Reading mutations in a minibinder against an SRPBCC domain protein

A lone lysine stands out in the binding site of this target, a ligand-binding SRPBCC domain-containing protein from Bacteroidota. The rest of the site is uncharged, made of a largely hydrophobic helical stretch and loops rich in phenylalanine.

Target sequence: MKINISTQVQQDYLSVKEGFNENLFLKLSPPFPPVKLLRFDGSSKGDLVILELNFLFTRQKWVSEITAEQTNGNEFYFVDEGIELPFFLKKWKHKHRIIRKGKQSLIRDEIEYEGHFGITTLLLYPVLYLQFLYRKPIYKKIFRIK

The starting design is a minibinder of 86 residues with three helices: GLSPEERKDLELQVKYGQEAQQAALEVVQYKKEDPKKNRKKAEKAYERYAKYMHLLVDVPSKYFTDEEPEKVKELVKERGEKLFAQ

A model of the two together, with the target as the first chain:
Amino acid sequence: MKINISTQVQQDYLSVKEGFNENLFLKLSPPFPPVKLLRFDGSSKGDLVILELNFLFTRQKWVSEITAEQTNGNEFYFVDEGIELPFFLKKWKHKHRIIRKGKQSLIRDEIEYEGHFGITTLLLYPVLYLQFLYRKPIYKKIFRIK
Amino acid sequence: GLSPEERKDLELQVKYGQEAQQAALEVVQYKKEDPKKNRKKAEKAYERYAKYMHLLVDVPSKYFTDEEPEKVKELVKERGEKLFAQ
């Protein structure tokens, strides 16, 4: 199942790229479940991101690997793919895009996910969609005109 | 640091998210065990999921200038209708 969310921001795409750092990803953490960032290597191919998710009765690991990265005259992007996922996820792929829009940028979160069951995949969609919507005001605040 | 209002919002988001998660797990479990026999139980668990998803949407609404978060409530309604159609 796929989720695509776009956010217009006021800084140019290379300035936004420089702001895609560990501090941003801490600020983007969804309010639920509570998340602890255990490892953040960066956004280069082969880099790892490791999270601990604190669910009410269990803690779950989320291990992602950066599988692609590109910067060109039109965009910067990187892709993370789940290597080790919480019990309810079978597949996770997240393309982070920063698209040049003149002196401004469009940030896109392009997510592909799958649960272990069809019902799990369907129940996750509203939750995941809301969690990625929470990023929009954060992006707009961080990347507003200086 | 967080203002008192921001701290309360975070606490509510954690609470509502945990309740929604628990309700979702119950829906999955009831449907897996016996989708026919457990239909009413799964529907009640989904109503709790929908309740807490609505509450969870309402917490951030003050940070948005549009109705985009409100569309999540419609998605939850539509998913419920699909899951419990004959």
């Amino acid at each position: 199942m796929k989720i695509n969310i776009s956010t217009q921001v006021q800084q140019d795409y290379l300035s936004v790229k420089e702001g895609f750092n560990e501090n941003l990803f801490l600020k983007l953490s969804p309010p639920f479940p509570p998340v602890k960032l255990l490892r953040f290597d960066g956004s280069s191919k082969g880099d790892l991101v490791i999270l601990e998710l604190n669910f009410l009765f269990t803690r779950q690991k989320w291990v992602s690997e950066i599988t692609a990265e590109q910067t060109n005259g039109n965009e910067f992007y990187f892709v993370d793919e789940g290597i080790e996922l919480p019990f309810f996820l079978k597949k996770w792929k997240h393309k982070h895009r920063i698209i040049r829009k003149g002196k401004q940028s469009l940030i896109r979160d392009e997510i592909e996910y799958e649960g272990h069951f069809g019902i799990t995949t369907l129940l996750l969609y509203p939750v995941l969609y809301l969690q990625f919507l929470y990023r929009k005001p954060i992006y707009k605040k961080i990347f507003r005109i200086k | 640091g967080l203002s008192p209002e921001e701290r309360k919002d975070l606490e509510l988001q954690v609470k509502y998210g945990q309740e929604a998660q628990q309700a979702a797990l119950e829906v999955v479990q009831y449907k897996k065990e016996d989708p026919k026999k457990n239909r009413k139980k799964a529907e009640k668990a989904y109503e709790r999921y929908a309740k807490y998803m609505h509450l969870l949407v309402d917490v951030p609404s003050k940070y948005f200038t549009d109705e985009e978060p409100e569309k999540v409530k419609e998605l939850v309604k539509e998913r419920g209708e699909k899951l419990f159609a004959q």

All structures and binding effects described here are computed predictions rather than measurements. Each trial mutates the working design, the best variant so far, and is compared with it.

Problem 1. What happens with Val76Ala and Leu83Val, both in the binder's third helix?

Solution. The pair is predicted to be very harmful. Val76 rests on the target's Pro126 and Leu83 on its Ile119. Shortening both probably removes useful packing, but the variant cannot be placed reliably, so its contacts are unknown.

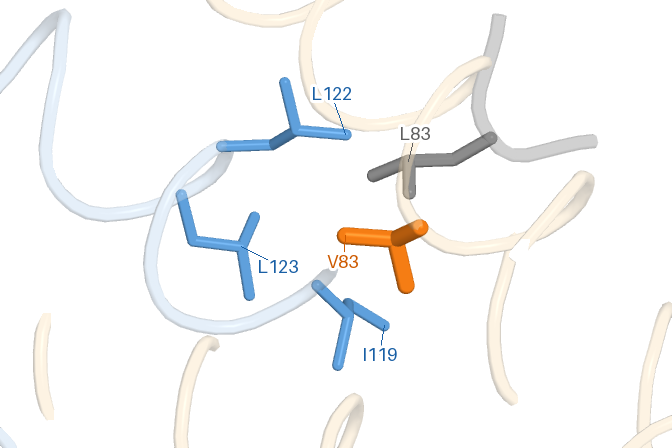
Leu83Val overlaid on the earlier pose near target Ile119, Leu122 and Leu123, with the old side chain gray, the new one orange and target residues blue. Only one of the repeated predictions is pictured each time, with dashes for its possible hydrogen bonds; only those that persist from model to model count as bonds in the text.

Problem 2. How do Leu56Lys in the binder's second helix and Leu75His in its third fare?

Solution. Predicted binding is much weaker. The first leucine covers target Leu130, and the second lies against target Tyr125, Pro126 and Tyr129. No dependable pose emerges for the variant. Polar replacements plausibly suit these oily surfaces poorly, though their separate effects are unknown.

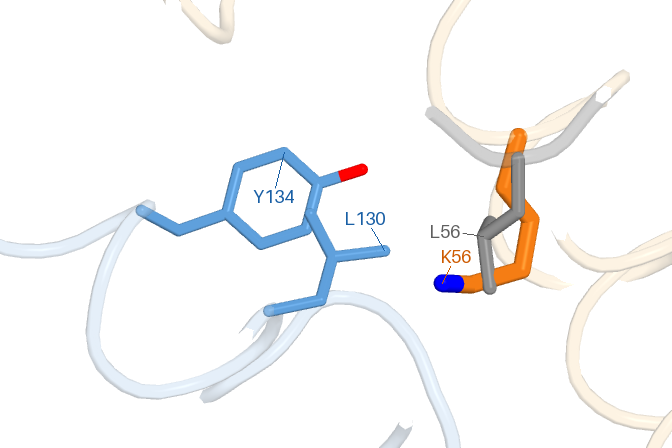
Leu56Lys overlaid on the earlier pose, beside target Leu130 and Tyr134.

Problem 3. What follows from Lys31Val in the first helix with Met53Val in the second?

Solution. The pair is predicted to be harmless but brings no gain, so it is not kept. Position 31 loses target Ile119, which binder Val27 picks up, perhaps in compensation. Val53 only grazes target Pro126 and Val127, where methionine packs, so close contact here seems dispensable.

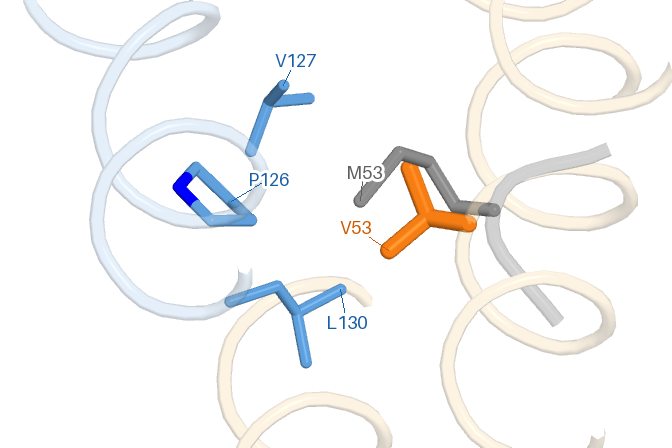
Met53Val beside target Pro126, Val127 and Leu130.

Problem 4. What does Pro60Met do in the second helix?

Solution. It is predicted to improve binding greatly and enters the working design. Proline meets target Tyr134, while methionine reaches Leu130 as well. Binder Val14 and Phe64 also gain contacts with target Pro31 and Lys136, respectively. The longer, flexible side chain probably fills hydrophobic space, and removing proline may also steady the helix.

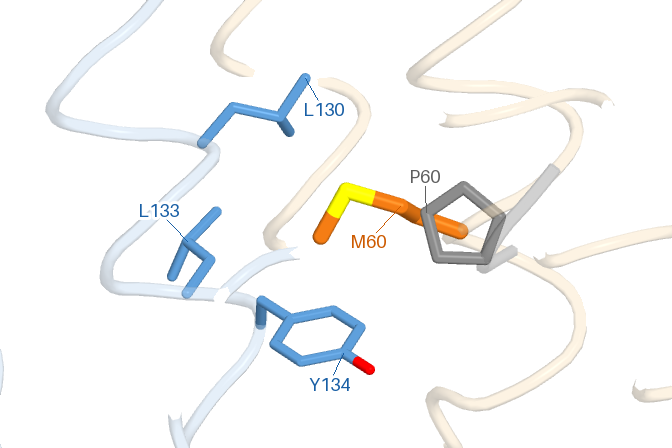
Pro60Met beside target Leu130, Leu133 and Tyr134.

Problem 5. How do Gln13Phe and Lys32Trp in the first helix affect binding?

Solution. Together they are expected to reduce affinity sharply. Phe13 keeps target Pro31 and adds Phe32, while Trp32 stays on target Phe117, but binder Val28 loses target Ile119. The contacts do not clearly explain so large a penalty, and neither mutation can be blamed alone.

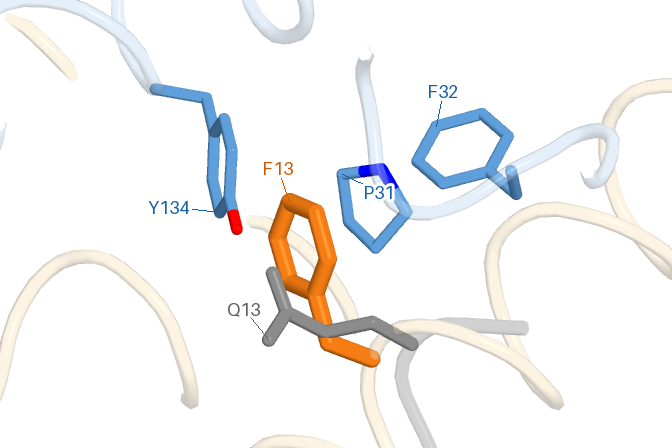
Gln13Phe beside target Pro31, Phe32 and Tyr134.

Problem 6. What about Gln21Phe, also in the first helix?

Solution. Predicted binding is stronger, and the mutation is carried forward. Going into this trial, the glutamine touches only target Phe55. The new ring nestles among the target's Phe32, Phe55, Phe57, Phe87 and Phe88. This aromatic cluster likely accommodates a nonpolar ring better than an amide that needs hydrogen-bond partners.

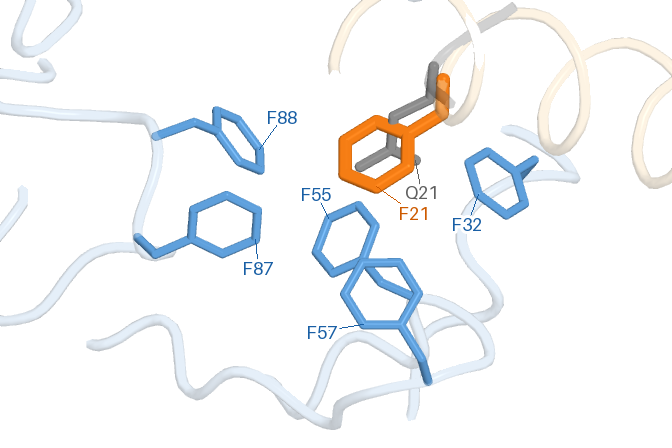
Gln21Phe among target Phe32, Phe55, Phe57, Phe87 and Phe88.

Problem 7. What is the effect of Tyr49Met in the second helix?

Solution. Predicted binding is about the same, and tyrosine stays. Methionine still leans on target Leu123 but gives up a hydrogen bond to its backbone and contact with target Val127. That hydrogen bond therefore appears inessential.

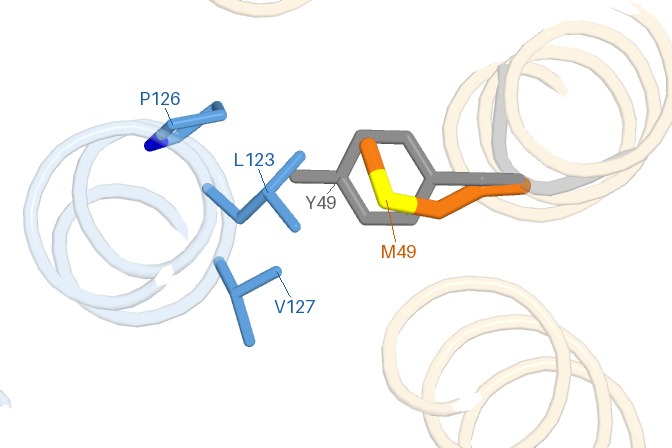
Tyr49Met beside target Leu123, Pro126 and Val127.

Problem 8. How does Val72Met in the third helix fare?

Solution. It is predicted to be neutral and is not adopted. Methionine keeps valine's contacts with target Pro126 and Leu130 and adds Tyr125 and Tyr129. Losses elsewhere may offset this, since binder Phe21 leaves target Phe87 and binder Met60 leaves target Leu133.

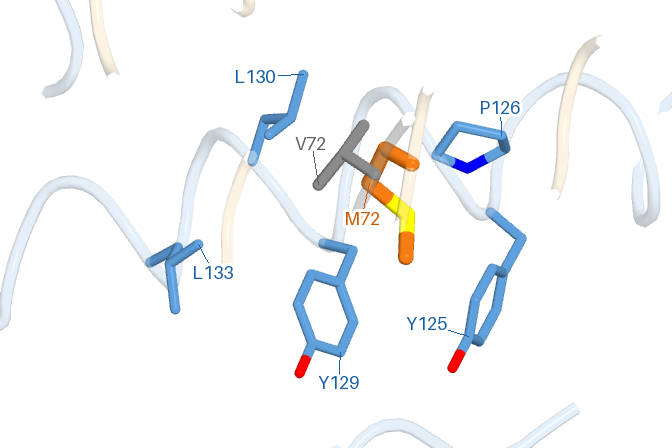
Val72Met beside target Tyr125, Pro126, Tyr129 and Leu130.

Problem 9. What does Val72Trp do at the same position?

Solution. It is predicted to impair binding severely. Tryptophan also reaches target Tyr125 and Tyr129, but loses Leu130. Across the interface, binder Leu10 leaves target Pro31, and binder Phe21 leaves target Phe57 and Phe87. A bulky, rigid ring may shift the whole binder where flexible methionine can adapt.

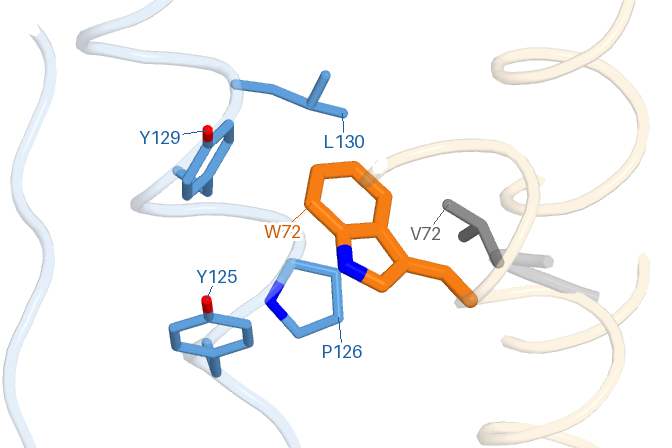
Val72Trp near target Tyr125, Pro126, Tyr129 and Leu130, with the old binder overlaid on the new pose.

Problem 10. What follows from Thr65Ser, in the loop between the second and third helices?

Solution. Expected affinity is essentially unchanged, and threonine remains. Neither small hydroxyl side chain makes lasting contact with the target, which probably explains the indifference.

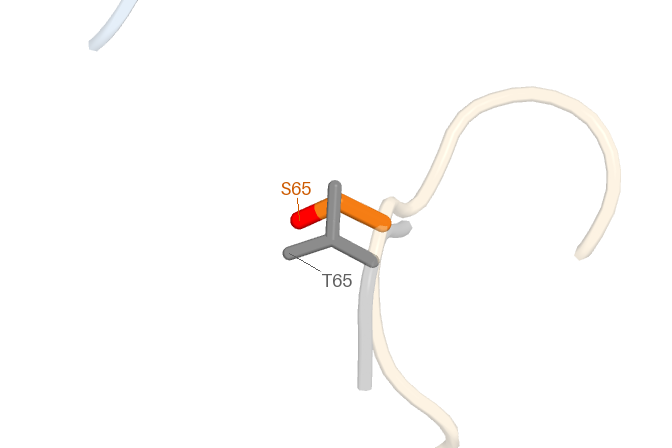
Thr65Ser, with no target residue near enough to draw.

Problem 11. How does Pro69Leu in the third helix affect binding?

Solution. Predicted binding is far weaker. Proline only brushes target Leu133, and leucine merely skims Leu130 and Leu133. Meanwhile binder Gln18 loses target Phe32, and binder Phe21 loses target Phe57 and Phe87. Local contacts explain little, but a proline near the start of a helix may help set its orientation.

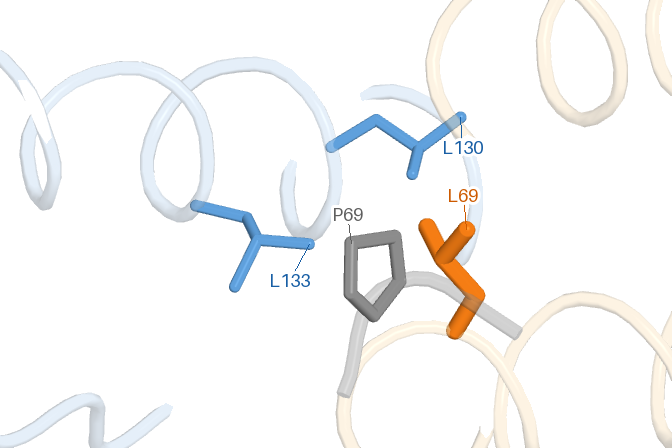
Pro69Leu beside target Leu130 and Leu133.

Problem 12. What happens when Met53Val is paired with Glu68Val in the third helix?

Solution. The pair is predicted to be harmful. Glu68 lies against target Leu133 and forms a salt bridge with Lys136, the site's lone lysine, and valine does neither. Val53 again makes only glancing contact. Since Met53Val is tolerated in trial 3, the lost glutamate is the likelier cause, although the backgrounds differ and neither mutation is tested alone.

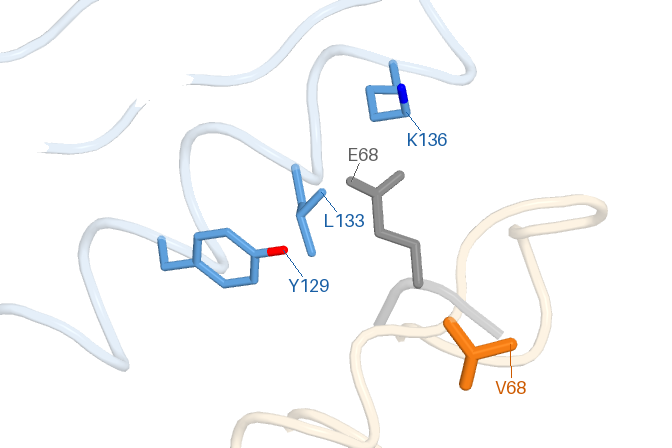
Glu68Val beside target Tyr129, Leu133 and Lys136.

Problem 13. What does Leu25Phe do in the first helix?

Solution. It is predicted to be harmless without helping, so leucine stays. The ring adds target Phe55 and Phe88 to leucine's partners, Phe57 and Phe87, but binder Phe21 loses target Phe57. The two binder rings may be competing for one surface.

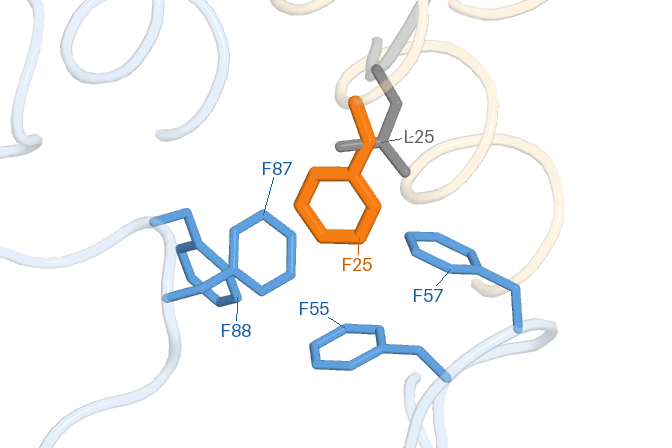
Leu25Phe among target Phe55, Phe57, Phe87 and Phe88.

Problem 14. What is the effect of Leu10Met, early in the first helix?

Solution. Predicted binding holds level, and the working design is unchanged. Both side chains rest on target Pro31, and their similar size and hydrophobicity seem to make them interchangeable here.

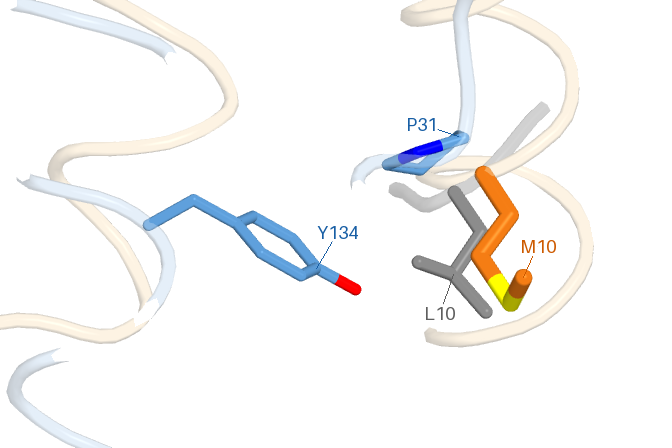
Leu10Met beside target Pro31 and Tyr134.

Problem 15. How do Tyr49Phe in the second helix and Arg79Val in the third fare?

Solution. The pair is expected to enhance affinity, and both join the working design. Phe49 gives up the hydrogen bond to the target's Leu123 backbone, but still lies on Leu123 and Val127 and adds Pro126. Val79 keeps target Leu122 and Pro126, while losing arginine's contact with Tyr125 and its hydrogen bond to the Leu122 backbone. Burying polar groups here may cost more than their hydrogen bonds repay, though the credit cannot be divided between the mutations.

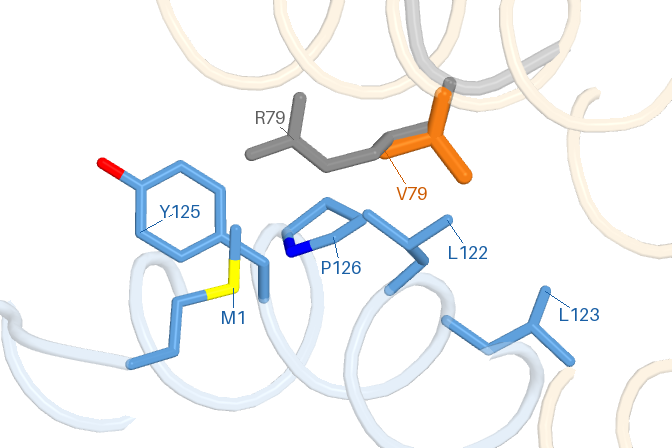
Arg79Val beside target Leu122, Leu123, Tyr125 and Pro126.

Problem 16. What follows from Leu75Ala in the third helix?

Solution. It is predicted to make little difference and is not kept. Alanine retains target Tyr125 and loses Tyr129, which binder Val72 picks up, possibly making up for the shorter side chain.

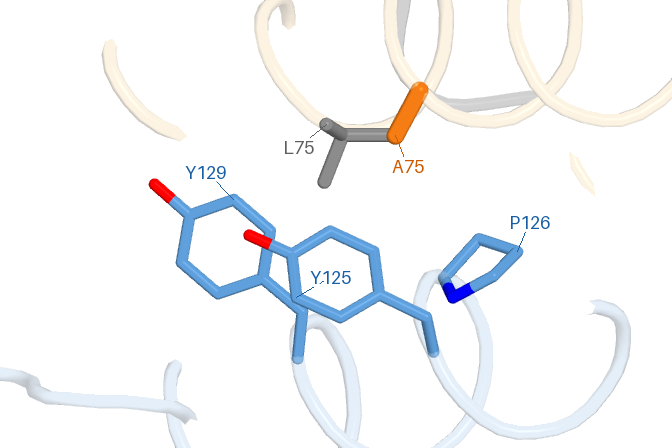
Leu75Ala beside target Tyr125, Pro126 and Tyr129.

The best design overall carries Gln21Phe, Tyr49Phe, Pro60Met and Arg79Val, and its predicted binding is far stronger than that of the starting design.

Final sequence: GLSPEERKDLELQVKYGQEAFQAALEVVQYKKEDPKKNRKKAEKAYERFAKYMHLLVDVMSKYFTDEEPEKVKELVKEVGEKLFAQ

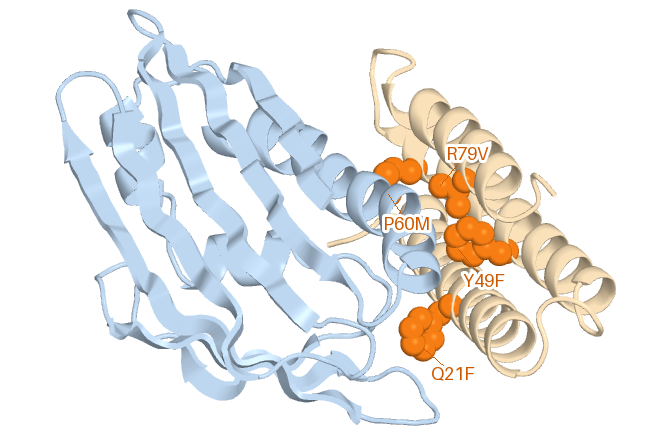
The final complex, with the target pale blue, the binder pale orange and side chains that differ from the start as orange spheres.

Against this target, the predictions favor a fitted hydrophobic face. The clearest preferences are methionine at binder position 60, against target Leu130, Leu133 and Tyr134, and phenylalanine at 21, within the target's aromatic loops. They also favor binder Phe49 and Val79 together on the patch around target Leu123 and Pro126. Paired mutations suggest, less firmly, keeping the binder's nonpolar Leu56, Val76 and Leu83, along with Glu68 opposite target Lys136.

The predictions disfavor tryptophan at binder position 72, leucine in place of Pro69, large aromatics together at 13 and 32, and polar residues together at 56 and 75. Reaching more target residues, as binder Phe25 and Met72 do, brings no predicted gain in variants where other contacts slip away.